# Shaping a minibinder for a Haloferacales thioredoxin fold protein

The target is a thioredoxin fold domain-containing protein from Haloferacales.

Target sequence: MTVRLLDFYADWCGPCKTQDPILEEVKEAFGDAFELQKVNVDEEQDVANQYQVRSLPTLIVENDDGVVDRFVGVTQKGDIEAALTEAGA

Starting binder sequence: NKEKIKKIEEIAKKAYEIREQGLDIKKLKELGKELYNIAIKTGNEKLVKILKFRLRMFDAADPDDPEEREQYFSMFMHSYKQLKKELENQ

Nothing here has been measured: every structure and every effect on binding is a model's prediction.

## 1. Does the F53Y variant enhance binding to the target?

No, predicted binding is about the same. Phe53, on the binder's third helix, rests against the target's Val41, Gln45, Ala48 and Asn49. Tyrosine loses the Asn49 contact but hydrogen-bonds to the backbone of target Val53, apparently an even trade. The starting design remains the reference, the best so far.

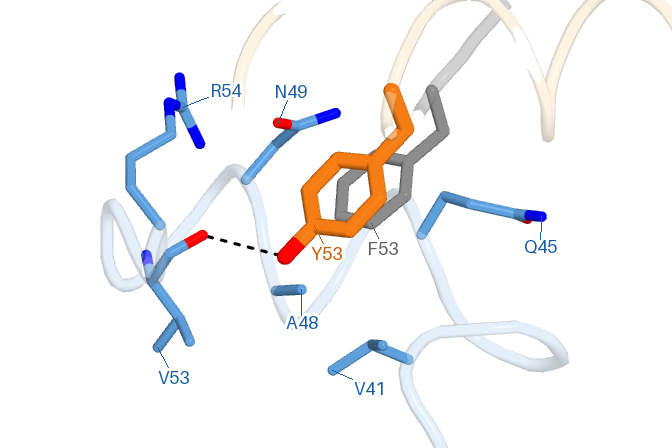
F53Y, with the old side chain gray, the new one orange, and target residues including Val41, Gln45 and Val53 blue. These views use one predicted model apiece and draw its polar contacts as dashes; some don't hold up in repeat predictions, and the text doesn't count them.

## 2. Is binding preserved in the K33E/Y72M variant?

Preserved and improved, the model predicts. Binder position 33 makes no lasting target contact either way. Met72 gives up Tyr72's hydrogen bond to the backbone of target Arg54, while binder Arg56 now leans on that arginine. These contacts do not readily explain the gain, and neither change can be credited alone. Both enter the reference.

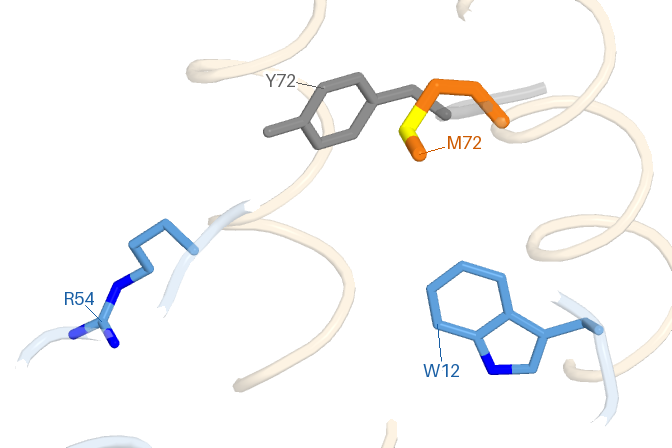
Y72M, shown with target Trp12 and Arg54.

## 3. Is R56L a gain, a loss or neutral for binding?

A predicted gain. Binder Arg56 hydrogen-bonds to target Asn49 but puts its positive charge beside target Arg54. Leucine gives up the bond and keeps the packing against Arg54, and binder Ile50 now meets target Asp42. Relief from charge repulsion probably outweighs the lost bond. Leu56 is carried forward.

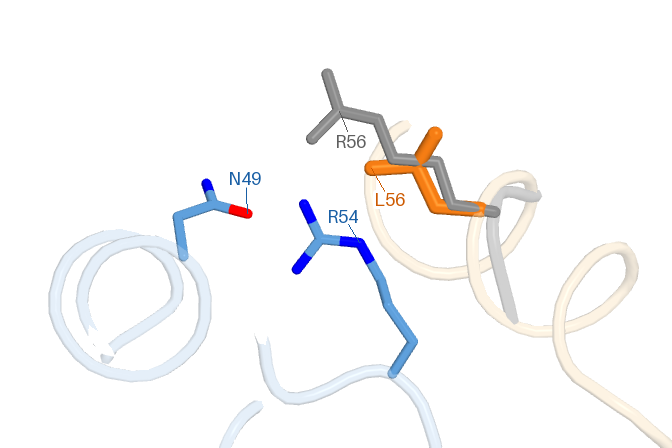
R56L beside target Asn49 and Arg54.

## 4. Does R54I/S74N strengthen, weaken or preserve binding?

It weakens binding greatly, by the model's estimate. The binder's own Arg54 forms a salt bridge with target Asp42. Isoleucine cannot replace it, and binder Ile50 loses touch with Asp42 too. Binder position 74 only grazes target Trp12 either way, so the missing polar partner for Asp42 is the likelier cause. The reference stands.

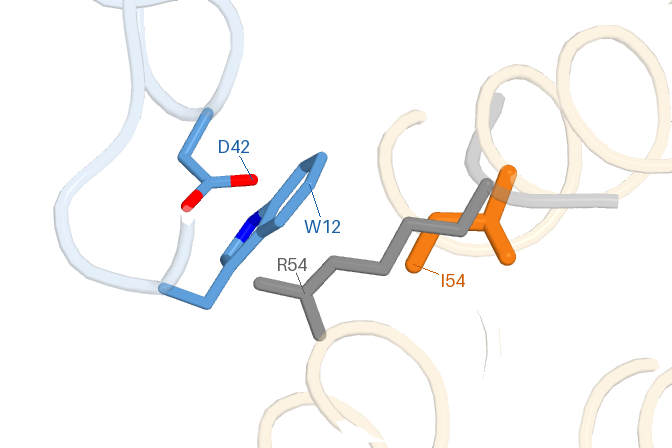
R54I with target Trp12 and Asp42.

## 5. Does the R54M/Q71R variant enhance binding?

No, predicted binding falls sharply, and the variant is dropped. In the reference, binder Arg54 pairs with target Asp42, while Gln71, on the fourth helix, lies against target Trp12 and hydrogen-bonds to the backbone of target Leu56. Disturbing both sites may be too costly, but the model cannot place this variant reliably, so its contacts are unknown.

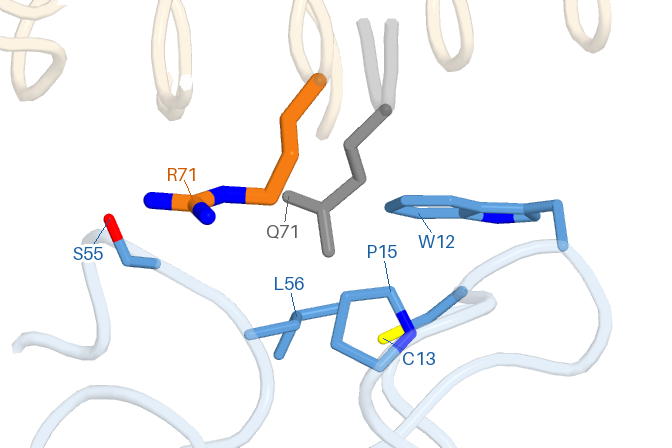
Q71R with target residues including Trp12, Cys13 and Leu56.

## 6. Is binding preserved with I50N and M72Q?

No, it is predicted to drop. Like Ile50, binder Asn50 touches target Asp42, and it adds a hydrogen bond to target Gln45. However, binder Phe53 loses target Asn49, and Gln72 lacks Met72's faint contact with target Trp12. An extra hydrogen bond does not guarantee a better design, and neither change is kept.

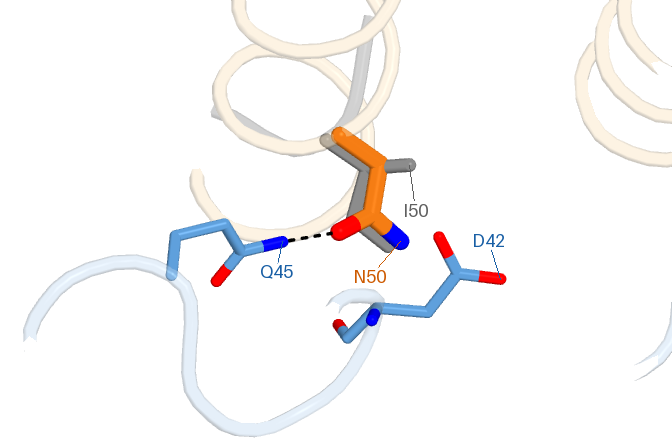
I50N near target Asp42 and Gln45.

## 7. Does F53A count as a gain, a loss or neutral?

A large predicted loss. The binder's phenyl ring spans target Val41, Gln45, Ala48 and Asn49, whereas alanine's methyl group hardly reaches Gln45. With no other change involved, this suggests the ring is a main anchor. Phe53 stays.

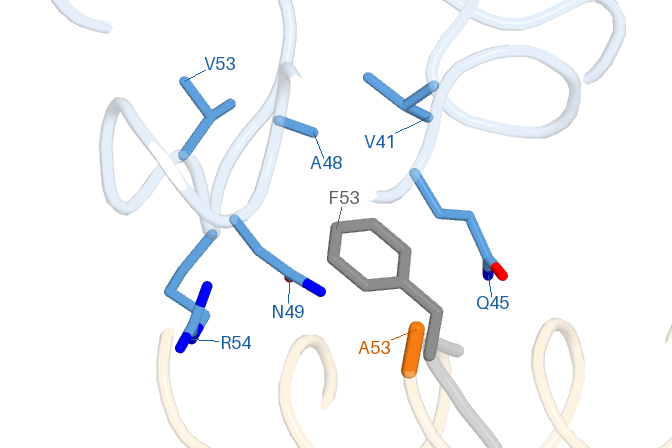
F53A with target residues including Val41, Gln45, Ala48 and Asn49.

## 8. What is the best estimate for binding with R54K, Q71R and H78R?

Much weaker, as computed, so the reference holds. The changes replace the binder's salt-bridge partner for target Asp42 and two residues that lie against target Trp12, Gln71 and His78. Lysine keeps the positive charge, which casts suspicion on the new arginines, but no dependable bound structure emerges to confirm this.

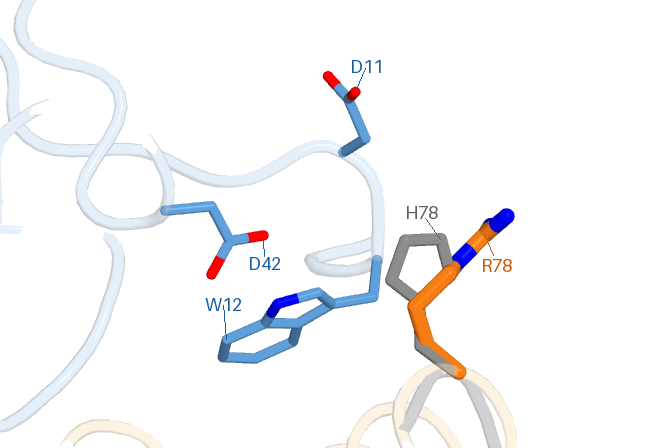
H78R, with the variant overlaid on the reference's pose, near target Asp11, Trp12 and Asp42.

## 9. Does the F53L/R54E/A60E variant enhance binding?

No, it reduces predicted binding and is set aside. Of the ring's target contacts, binder Leu53 keeps only Val41. Binder Glu54 turns the salt bridge with target Asp42 into a meeting of negative charges, while Glu60 touches target Arg54 as Ala60 does. Lost packing and repulsion could both contribute.

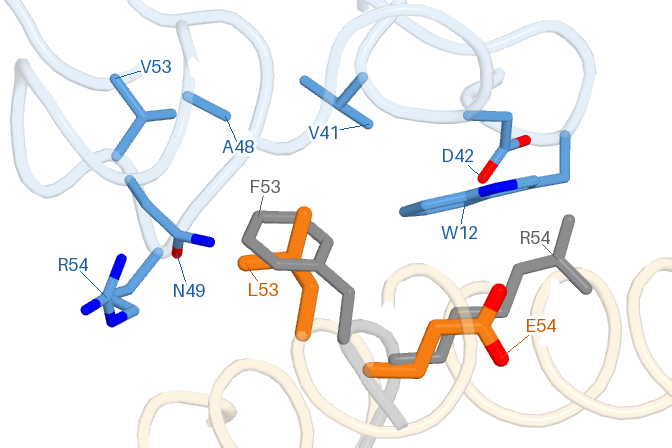
F53L and R54E with target residues including Val41, Asp42 and Asn49.

## 10. Is binding preserved in the I50V variant?

Yes, essentially preserved in the prediction. Valine is one carbon smaller than the binder's Ile50 but still reaches target Asp42, so that carbon seems dispensable. With nothing gained, the reference keeps isoleucine.

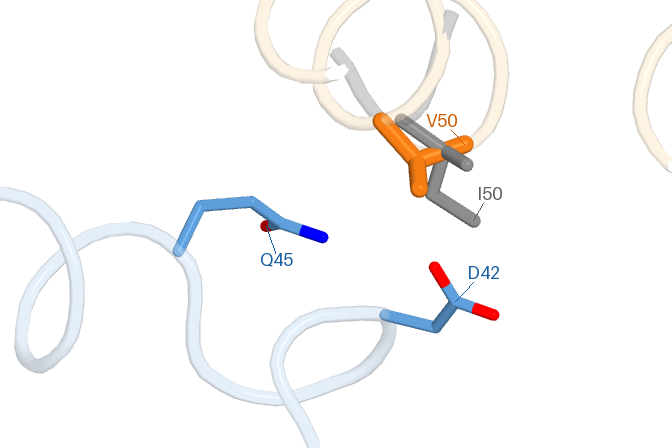
I50V beside target Asp42 and Gln45.

## 11. Gain, loss or neutral: where does F53L alone fall?

A loss, by the model's account. Binder Leu53 touches target Gln45 and Arg54 but gives up Val41, Ala48 and Asn49. Being hydrophobic appears insufficient here, probably because a broad, flat ring covers this patch better than a branched chain. Phe53 is retained.

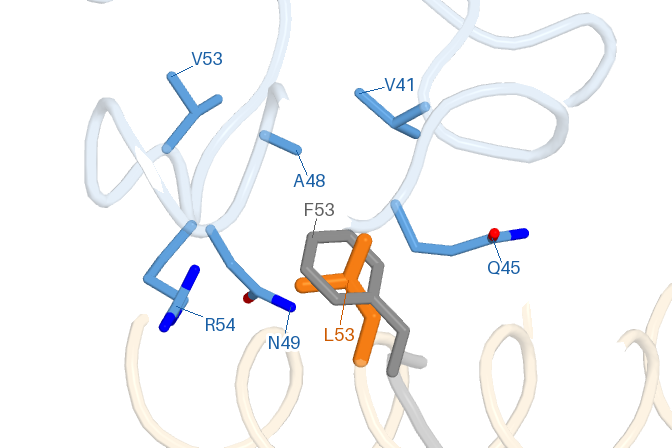
F53L with target residues including Val41, Gln45 and Arg54.

## 12. Does N37K/L56G/Q82L strengthen, weaken or preserve binding?

It preserves binding, by this prediction, and the reference is unchanged. Binder positions 37 and 82 have no persistent target contact before or after. Gly56 only brushes target Arg54, where leucine packs against it. Unless the other changes compensate, R56L's benefit may owe more to removing arginine than to adding leucine.

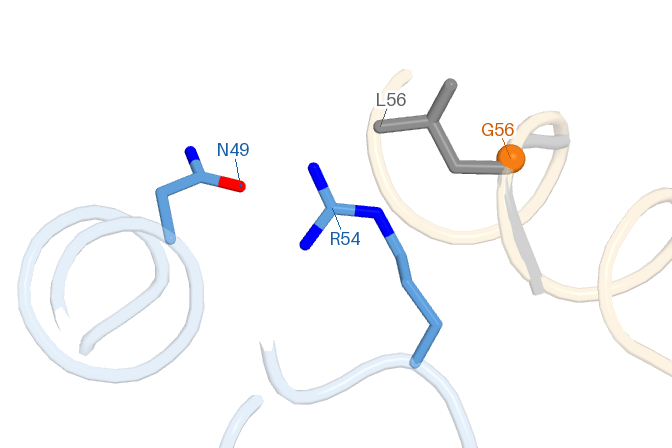
L56G with target Asn49 and Arg54.

## 13. Do L56A and A60L together enhance binding?

No, modelled binding is far weaker, and both are discarded. Binder Ala56 loses target Arg54, while Leu60 still touches it. Binder Ile50 also parts from target Asp42, and Met57 from target Arg54 and Leu56. Since glycine seems tolerated at binder position 56, the bulkier Leu60 may be nudging the helix away, though it is not tested alone.

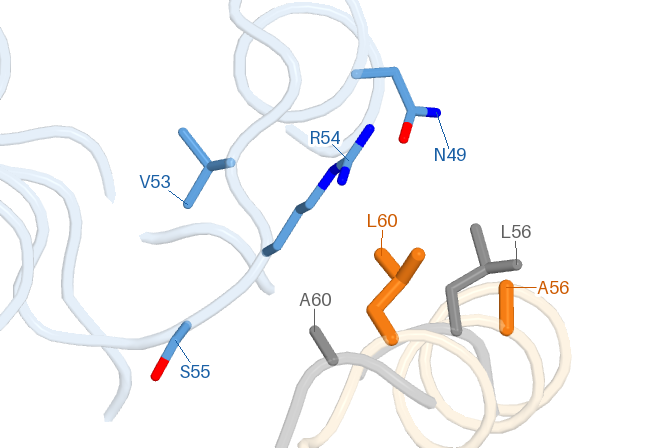
A60L and L56A with target Asn49, Val53, Arg54 and Ser55.

## 14. Is binding preserved in the R54K/M57L/Q71M variant?

Yes, it is expected to stay about level, so the reference remains. Binder Lys54 keeps the salt bridge to target Asp42, and Leu57 keeps target Trp12 and Arg54 but loses Leu56. Met71 stays on Trp12 and trades glutamine's backbone hydrogen bond for contact with target Cys13.

New contacts elsewhere, including a hydrogen bond from binder Lys46 to the backbone of target Glu43, may offset the losses. Lysine's acceptability here further implicates the arginines in variant 8.

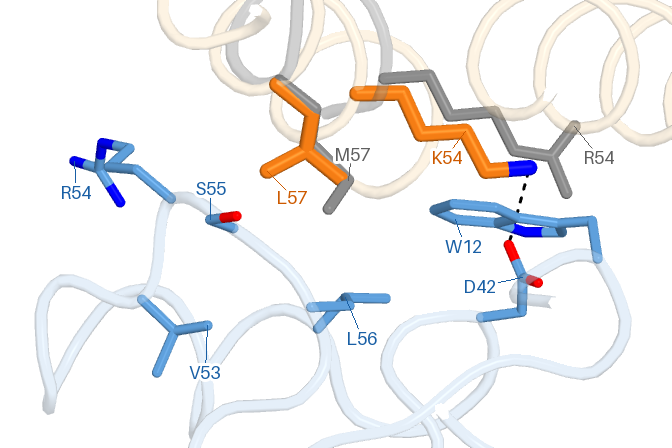
M57L and R54K with target residues including Trp12, Asp42 and Arg54.

## 15. Is K52E a gain, a loss or neutral?

Neutral, as predicted. Neither lysine nor glutamate at binder position 52 steadily engages the target, which probably explains why reversing the charge matters so little. The change is not adopted.

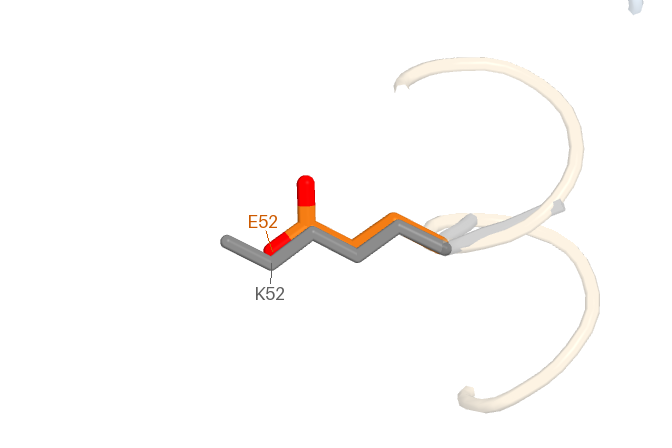
K52E, with no target residue near enough to draw.

## 16. Does I25L/L51Y/R54H strengthen, weaken or preserve binding?

It strengthens binding, by the model's estimate, and all three changes join the reference. Binder His54 replaces the salt bridge to target Asp42 with a hydrogen bond, and Met57 loses contact with target Arg54. Binder positions 25 and 51 make no sustained target contact, though they might affect how the helices pack. The contacts leave the gain unexplained, but suggest that Asp42 does not require a salt bridge.

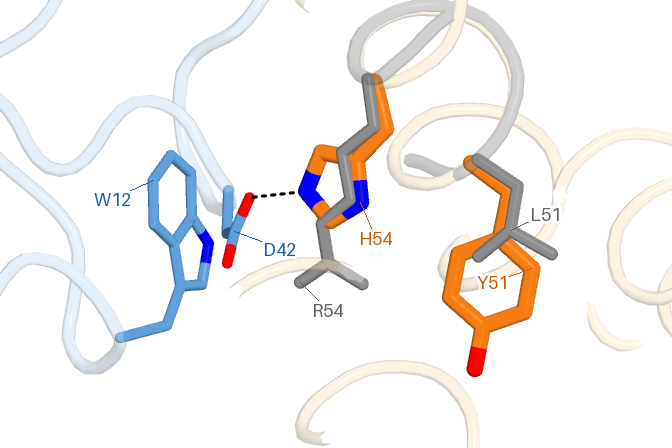
R54H and L51Y with target Trp12 and Asp42.

## The resulting design

Variant 16 is the best overall, with predicted binding far better than the starting design's. It carries I25L, K33E, L51Y, R54H, R56L and Y72M.

Final binder sequence: NKEKIKKIEEIAKKAYEIREQGLDLKKLKELGEELYNIAIKTGNEKLVKIYKFHLLMFDAADPDDPEEREQMFSMFMHSYKQLKKELENQ

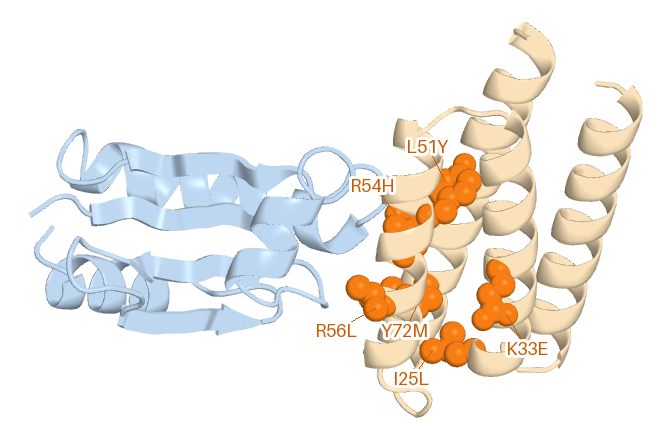
The final complex, with the target pale blue, the binder pale orange and side chains that differ from the start as orange spheres.

## What this target wants from a binder

The predictions favor an interface carried by the binder's third and fourth helices. Position 53 does best with an aromatic ring, phenylalanine or tyrosine, over target Val41, Gln45 and Ala48. Position 54 suits a hydrogen-bond donor for target Asp42: histidine in the best design, arginine or lysine in others. An uncharged residue at binder position 56, and probably a small one at 60, fit beside target Arg54.

Binder Met57, Gln71, Met75 and His78 surround target Trp12, with leucine at 57 and methionine at 71 tolerated in combination. Isoleucine and valine serve about equally at binder position 50.

The predictions argue against shrinking the binder's ring at 53 or keeping arginine at 56. More tentatively, because these changes come in groups, they also disfavor a hydrophobic or acidic residue at 54, leucine at 60, and arginines beside target Trp12.